Designing a minibinder against a DUF402 domain-containing protein

The site on this DUF402 domain-containing protein from Mycobacteriales poses a mixed chemical problem: acidic side chains, an aromatic patch and several arginines share one surface. A 65-residue helical minibinder has to cover the hydrophobic parts while accommodating charges of both signs. Nothing here was measured; all structures and outcomes are computed predictions.

Target: MTNTDNKGFVRPVLEYRATEYGLYMSRTADHPRFSHLETWLLPSLGLRANIFHFTAGHRVRQRLYLDVGRFHGPDDHGRWHALDWYLDLIDVPGTPLELIDVDELFDAHAAGLVSTAEATDAVAIAVRALTGAAITGGIQTWLDSQAGEPLTWLDRP

Starting binder: MTPEERARRIRRRHYRRKLPRIYAFAMEAAGLEADIEELEAEVEALSDEELVATMHLARGGLDDN

Co-folded model of the target and the binder:
Amino acid sequence: MTNTDNKGFVRPVLEYRATEYGLYMSRTADHPRFSHLETWLLPSLGLRANIFHFTAGHRVRQRLYLDVGRFHGPDDHGRWHALDWYLDLIDVPGTPLELIDVDELFDAHAAGLVSTAEATDAVAIAVRALTGAAITGGIQTWLDSQAGEPLTWLDRP
Amino acid sequence: MTPEERARRIRRRHYRRKLPRIYAFAMEAAGLEADIEELEAEVEALSDEELVATMHLARGGLDDN
């Protein structure tokens, strides 16, 4: 199975699952540092959750790297779309979920790259995820609760 | 500077900060030590064209910007 990216490149897909609440995709990464990538696009949450599998090393620690943005699809051609709104949320074991790159969002807004409404949405998305993770005890637990079922990952025990 | 040039510079700065963090994040998840300063230097050595291509691959090609 393959997937055509937004630049027209076709990539092998290890697994694909479209649901009412989002799109799961895992694929080999044609990338010097990654063997494969796992991604959930979660449009209603404004989040893209990633597991990056490094080419070296011996274990997968399930740590999520989240992008805040606008995610939607499929369009009339079956493509999914992602717009990065600069804020990221990093799952650091043993510590609360961390929000980074706030300065970049404000720089982008000042430069007219994001509207006030978009910047407001980005902050609201980040705050909901931070609050949700804190209340439920973890970002993975919160994402599962929002989906109404455990999110599928290839290496999830 | 034109608005287009400003937008490009902001996007490139974002990529140059994000890519080393993604590498460090992935290395640490694999049980490896990451030196963020070395990773930042590696990314800084990329041309703008190489940087964009590399970020696109790391994002699975799902980035509209």
């Amino acid at each position: 199975m393959t997937n055509t990216d937004n630049k027209g490149f076709v990539r092998p897909v290890l697994e694909y699952r479209a649901t009412e609440y989002g799109l799961y995709m895992s694929r080999t990464a044609d990338h010097p540092r990654f063997s494969h990538l796992e991604t959930w696009l979660l449009p209603s949450l404004g989040l893209r959750a990633n597991i990056f599998h490094f080419t070296a090393g011996h274990r997968v620690r399930q740590r999520l790297y989240l992008d805040v943005g606008r995610f939607h699809g499929p369009d009339d051609h079956g493509r999914w779309h992602a717009l990065d709104w600069y804020l990221d949320l990093i799952d650091v074991p043993g510590t609360p979920l961390e929000l980074i790159d706030v300065d970049e969002l404000f720089d982008a807004h000042a430069a007219g790259l994001v509207s006030t409404a978009e910047a407001t949405d980005a902050v609201a998305i980040a705050v909901r995820a931070l609050t949700g993770a804190a209340i439920t005890g973890g970002i993975q637990t919160w994402l599962d609760s929002q989906a109404g079922e455990p999110l599928t990952w290839l290496d999830r025990p | 500077m034109t608005p287009e040039e400003r937008a490009r510079r902001i996007r490139r700065r974002h990529y140059r900060r994000k890519l080393p963090r993604i590498y460090a994040f992935a290395m640490e998840a694999a049980g490896l030590e990451a030196d963020i300063e070395e990773l930042e230097a590696e990314v800084e050595a990329l041309s703008d064209e190489e940087l964009v291509a590399t970020m696109h691959l790391a994002r699975g090609g799902l980035d509209d910007n």

Every substitution is in the binder, and each mutant is compared with the parent sequence, the best design up to that point.

1. The Tyr23→Met, Leu57→Met mutant is predicted to bind about as well as the parent sequence. In helix 1, Met23 keeps the tyrosine's packing against target Arg33 and Phe34 but loses His31. In helix 3, Met57 gives up target Asp30, retains His31 and reaches Arg11, Ala29, Phe34 and Leu37. The wider reach brings no net benefit, and neither substitution is kept.

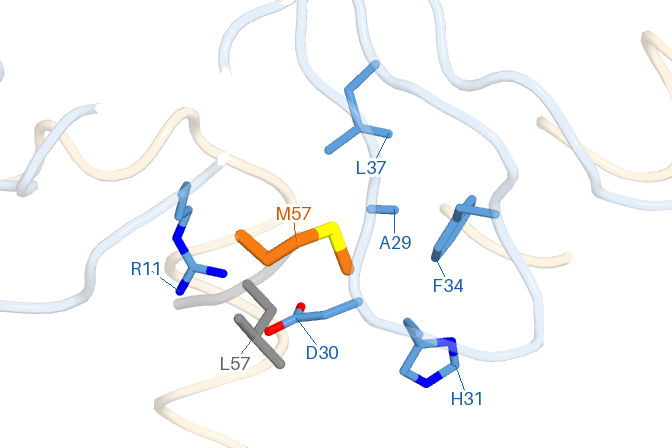
Leu57→Met is shown with target Arg11, Ala29, Asp30, His31, Phe34 and Leu37, with the old side chain gray, the new one orange and target residues blue. Each close-up shows one of several predicted models, with close polar atoms joined by dashes; the description keeps to bonds found in a majority of the models.

2. His14→Arg appears to boost predicted binding. The histidine, in helix 1, hydrogen-bonds to target Asp84 and Glu104. Arginine forms salt bridges with both, adds Asp88 and Asp101, and hydrogen-bonds to the backbone of target Tyr86. A long, positively charged side chain plausibly suits this cluster of carboxylates. This mutant becomes the parent sequence.

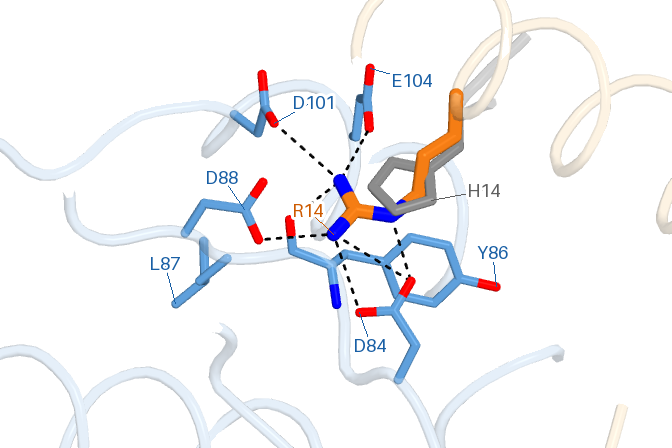
His14→Arg is shown with target Asp84, Tyr86, Asp88, Asp101 and Glu104.

3. The Arg14→His, Phe25→Val mutant probably binds as strongly as the parent sequence in the model. His14 returns to its hydrogen bonds, and binder Lys18 recovers a salt bridge to target Asp84, perhaps compensating. Val25 stays against target Arg63 and exchanges Leu64 and Tyr65 for Ile90. The individual effects cannot be separated, and the parent stands.

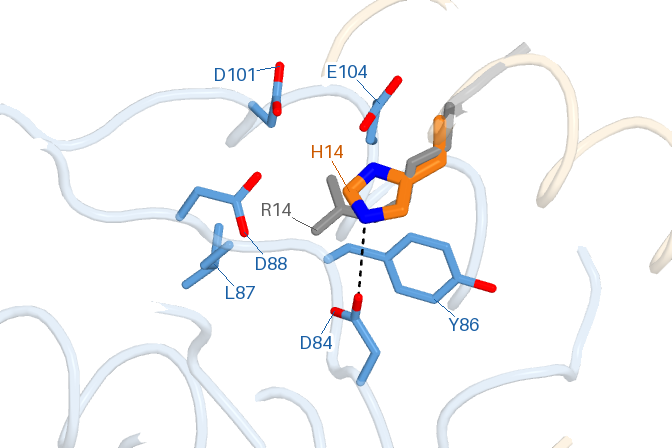
Arg14→His is shown with target Asp84, Tyr86, Asp88, Asp101 and Glu104.

4. For Arg17→His with Glu42→Arg, computed binding deteriorates. Arg17, in helix 1, pairs with target Asp101, Asp103 and Glu104, whereas histidine hardly reaches this group. In helix 2, Glu42's salt bridge to target Arg33 gives way to neighboring positive charges. Either change could explain the loss, and both are dropped.

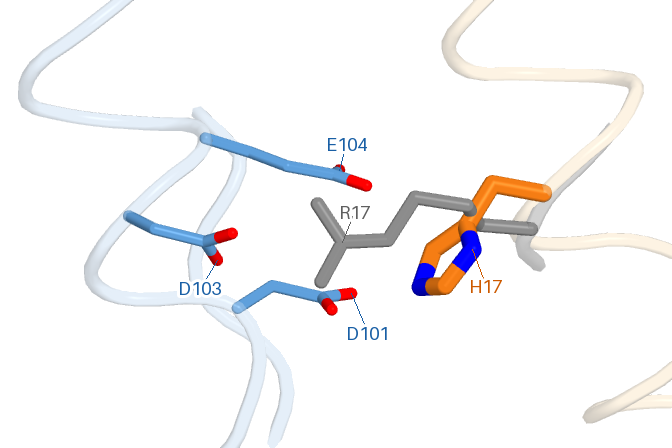
Arg17→His is shown with target Asp101, Asp103 and Glu104.

5. If the binder takes on Arg12→His and Arg59→Asn, its predicted engagement with the target is enhanced. Position 12 makes no lasting contact either way. Arg59, in helix 3, pairs with target Asp84 but also lies close to target Arg48. Neutral asparagine gives up the salt bridge and hydrogen-bonds to Arg48. Relief of repulsion is a plausible cause, although it is not tested alone. Both substitutions enter the parent sequence.

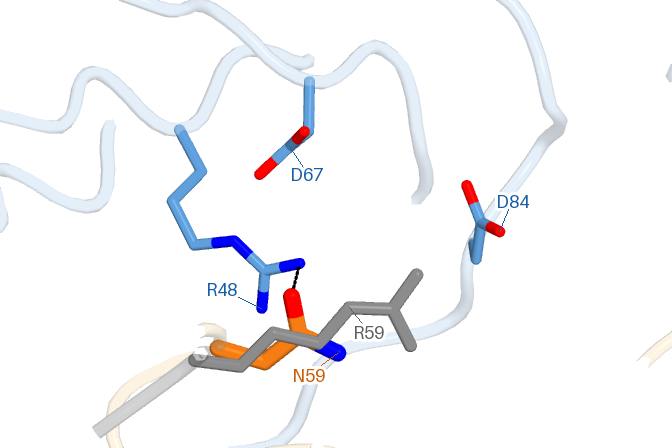
Arg59→Asn is shown with target Arg48, Asp67 and Asp84.

6. With Arg14→Ile and Glu42→Trp applied, binding is expected to be reduced. Ile14 rests against target Tyr86, Glu104 and Ala108, but cannot reproduce arginine's salt bridges or hydrogen bond. Trp42 lies against target His31 and forfeits the pairing with Arg33. Hydrophobic contact seems a poor exchange for charge pairing at one or both positions, so neither is kept.

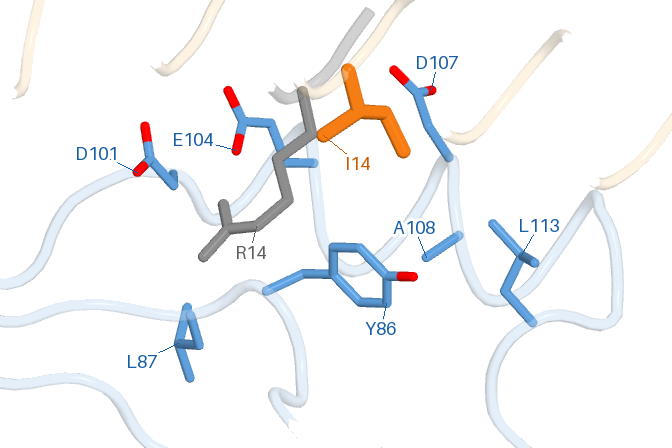
Arg14→Ile is shown with target Tyr86, Asp101, Glu104 and Ala108.

7. The Ala58→Tyr, Leu62→Trp mutant parallels the parent sequence in predicted binding. Ala58, in helix 3, only grazes the target, while tyrosine reaches its Phe34 and Leu37. In the binder's tail, Trp62 leaves target Leu41 and Trp80 for Asn3, Asp5 and Met25. The side-chain hydrogen bond from binder Asn59 to target Arg48 also disappears. Gains and losses may cancel, and the parent stays.

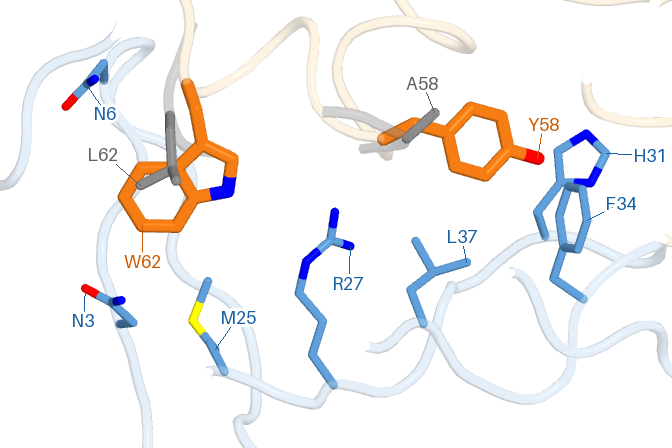
Leu62→Trp and Ala58→Tyr are shown with target Asn3, Asn6, Met25, Arg27, Phe34 and Leu37.

8. Arg21→His with Leu39→Met appears neutral for predicted binding. Arg21, in helix 1, hydrogen-bonds to target Tyr65, lies against Ile100 and pairs with Asp88 and Asp101; histidine sustains none of this. Met39, in helix 2, settles against target Arg33, which leucine only brushes. The contacts do not readily explain why so large a loss is tolerated. Neither substitution is adopted.

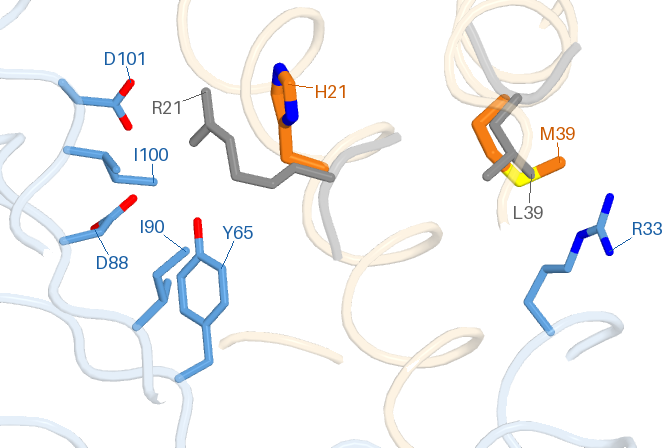
Arg21→His and Leu39→Met are shown with target Arg33, Tyr65, Asp88, Ile100 and Asp101.

9. The Glu40→Arg, His56→Arg mutant is predicted to bind more strongly. Position 40, in helix 2, has no persistent target contact before or after. Arg56 remains against target Asp5 and Lys7, but loses histidine's hydrogen bond to Asp5 and puts a positive charge near Lys7. These local contacts do not explain the gain. Elsewhere, binder Asp64 acquires a salt bridge to target Arg48, and the higher net positive charge may help against the acidic patch. Both substitutions are carried forward.

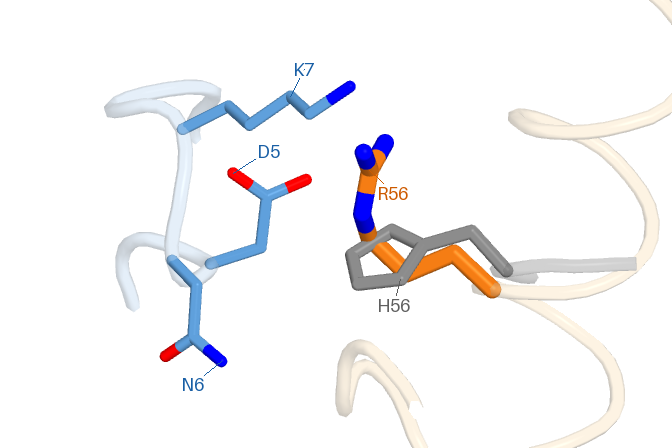
His56→Arg is shown with target Asp5, Asn6 and Lys7.

10. For Arg14→His with Ala58→Leu, modelled binding holds steady. His14 again trades salt bridges for hydrogen bonds to target Asp84 and Glu104. Leu58 keeps alanine's contact with target Phe52, adds Phe34 and Leu37, and makes a backbone hydrogen bond to Arg27. The extra packing may offset the lost charge, but the parent sequence is unchanged.

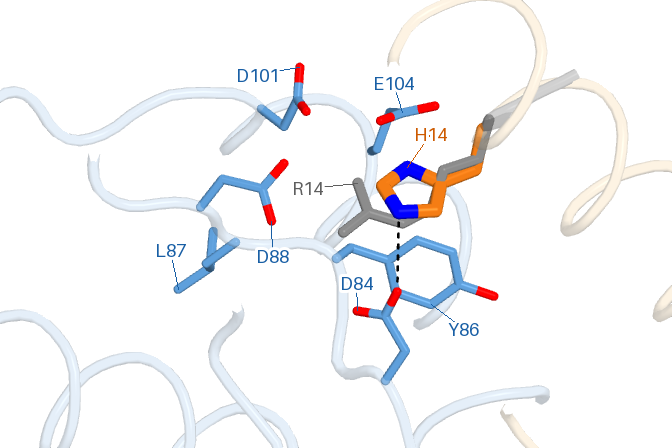
Arg14→His is shown with target Asp84, Tyr86, Asp88, Asp101 and Glu104.

11. If the binder takes on Ala26→Arg and Ala29→Lys, its engagement is predicted to be severely impaired. Ala26, in helix 1, fits against target Phe52 and Phe54; arginine loses Phe52 and approaches the like charge of Arg33. Lys29 loses alanine's backbone hydrogen bond to target Val60 and its contact with Arg63. Binder Met27, Glu28 and Ala30 lose contacts too, suggesting that long cationic side chains unseat this end of the helix. Both are discarded.

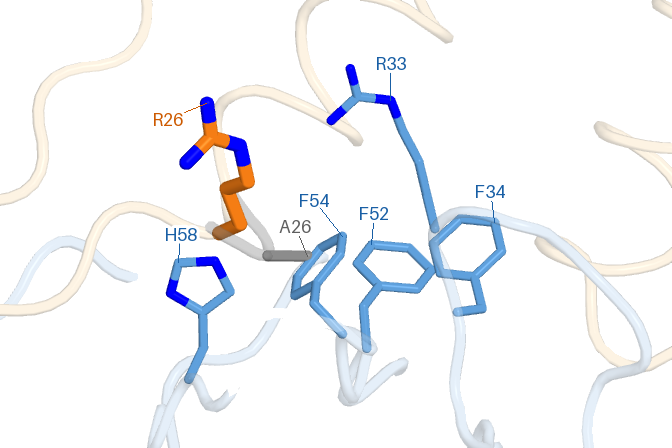
Ala26→Arg is shown with target Arg33, Phe34, Phe52, Phe54 and His58.

12. With Leu57→Ile and Asp64→Ile applied, predicted binding is reduced. Leu57 touches target Ala29, His31 and Leu37, while its β-branched isomer retains only His31. In the tail, Ile64 removes a repulsion with target Asp84 but also the salt bridge to Arg48. Poorer packing, the lost pairing or both could be responsible, and the parent stands.

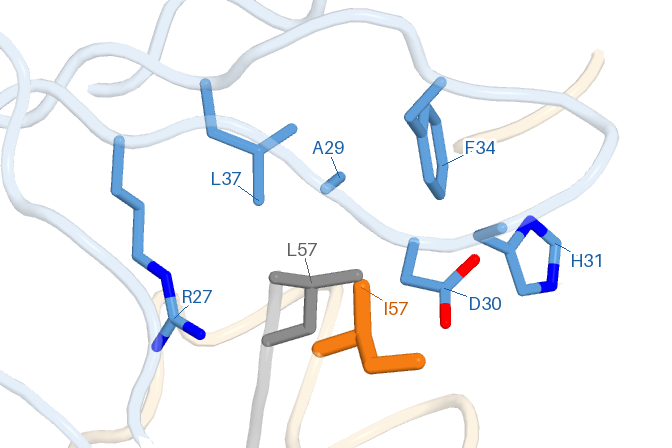
Leu57→Ile is shown with target Arg27, Ala29, His31, Phe34 and Leu37.

13. The Lys18→Leu, Leu57→Tyr mutant falls far below the parent sequence in predicted binding. Lys18, in helix 1, lies along target Tyr65 and pairs with Asp67 and Asp88. Leucine scarcely contacts the site, and binder Arg21 also loses its bonds to target Tyr65 and Asp88. Tyr57 gains broad packing and hydrogen bonds to the backbone of target Arg27 and Leu37. The disrupted charge network looks the likelier cause, though tyrosine's bulk cannot be excluded. Neither is kept.

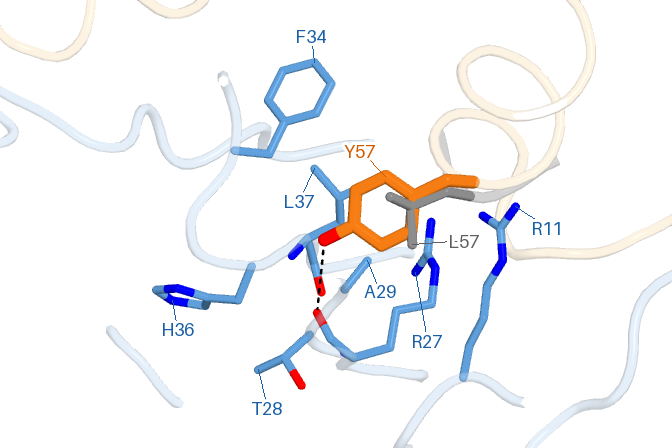
Leu57→Tyr is shown with target Arg11, Arg27, Thr28, Ala29, Phe34 and Leu37.

14. Arg21→His with Gly61→Leu appears to compromise computed binding. His21 again gives up the salt bridges to target Asp88 and Asp101. Neither residue at position 61 makes much contact, but binder Leu62 and Asp64 lose their packing on target Ala82 and Asp84, respectively. Since His21 is tolerated in mutant 8, replacing the flexible glycine may contribute, although the parent has changed in between. Both are dropped.

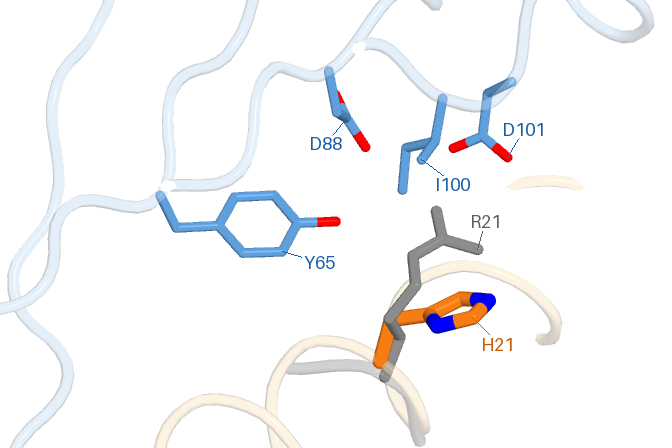
Arg21→His is shown with target Tyr65, Asp88, Ile100 and Asp101.

15. The Arg56→Gln, Leu62→Phe mutant is expected to bind as strongly as the parent sequence. Gln56 stays against target Asp5 and Lys7, adds Phe9 and removes the like-charge encounter. Phe62 keeps target Leu41 and Trp80 and extends to Leu23, Met25 and Thr39. Binder Asp64 loses its salt bridge to target Arg48, possibly offsetting these gains. The parent is retained.

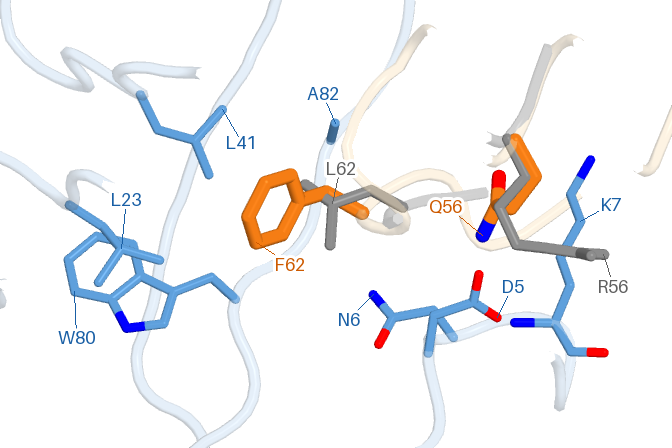
Leu62→Phe and Arg56→Gln are shown with target Asp5, Asn6, Lys7, Leu23, Leu41, Trp80 and Ala82.

16. For Arg6→Ile, predicted binding is essentially unchanged. Both side chains, near the start of helix 1, only skim target Ala111, so this peripheral position seems to contribute little. Arg6 stays.

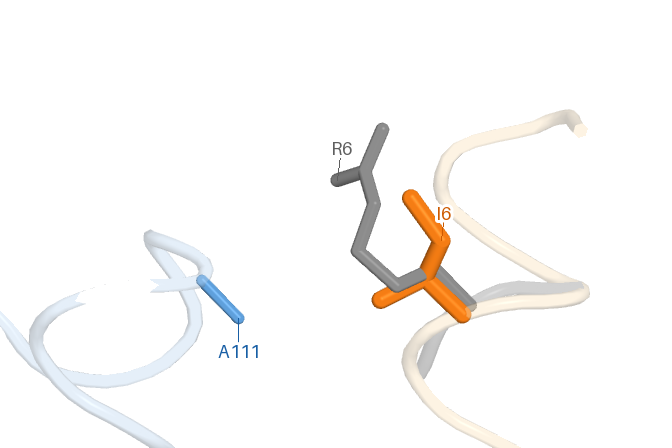
Arg6→Ile is shown with target Ala111.

17. If the binder takes on Arg14→His and Arg21→His, its modelled engagement is greatly weakened. His14 keeps hydrogen bonds to target Asp84 and Glu104, and His21 only grazes target Tyr65. Each substitution is tolerated in at least one earlier mutant that retains the other arginine. Both arginines pair with target Asp88 and Asp101, so they may cover for each other until both are removed. The parent sequence stands.

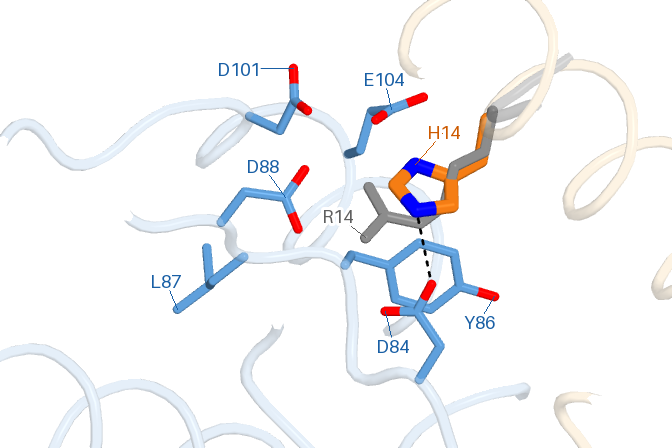
Arg14→His is shown with target Asp84, Tyr86, Asp88, Asp101 and Glu104.

The best design overall is mutant 9, carrying Arg12→His, His14→Arg, Glu40→Arg, His56→Arg and Arg59→Asn. It is predicted to bind far better than the starting binder, with a confidently modelled interface.

Final binder: MTPEERARRIRHRRYRRKLPRIYAFAMEAAGLEADIEELRAEVEALSDEELVATMRLANGGLDDN

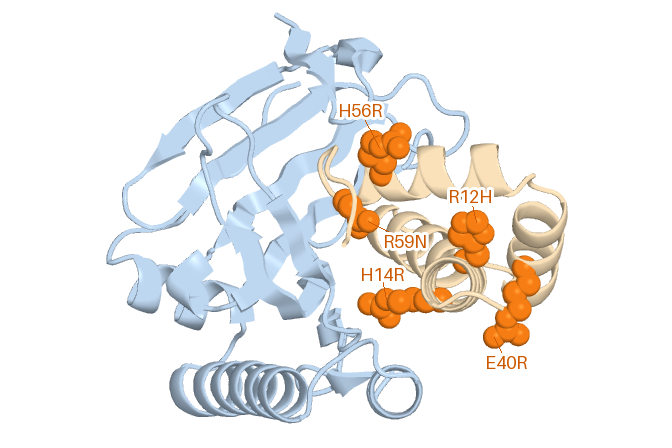
The whole final complex is shown with the target pale blue, the binder pale orange and the side chains that differ from the start as orange spheres.

The predictions favor long cationic side chains along one face of helix 1. Binder Arg14, Arg17, Lys18 and Arg21 together engage target Asp67, Asp84, Asp88, Asp101, Asp103 and Glu104, with Arg14 the only gain shown by a single substitution. Farther along, binder Ile22, Tyr23, Phe25, Ala26 and Met27 cover the surface around target Phe34, Phe52, Phe54 and Tyr65, and positions 26 and 29 seem best kept small.

Near the target's arginines, the models favor neutral polar or acidic partners: binder Asn59 and Asp64 for Arg48, and Glu42 for Arg33. Leucine serves at binder positions 57 and 62, and larger side chains at 57, 58 or 62 bring no net predicted gain in the combinations tried. Most of these preferences rest on paired substitutions, but they argue against putting hydrophobic residues into the charge network, removing Arg14 and Arg21 together, or forcing long positive side chains against the aromatic patch.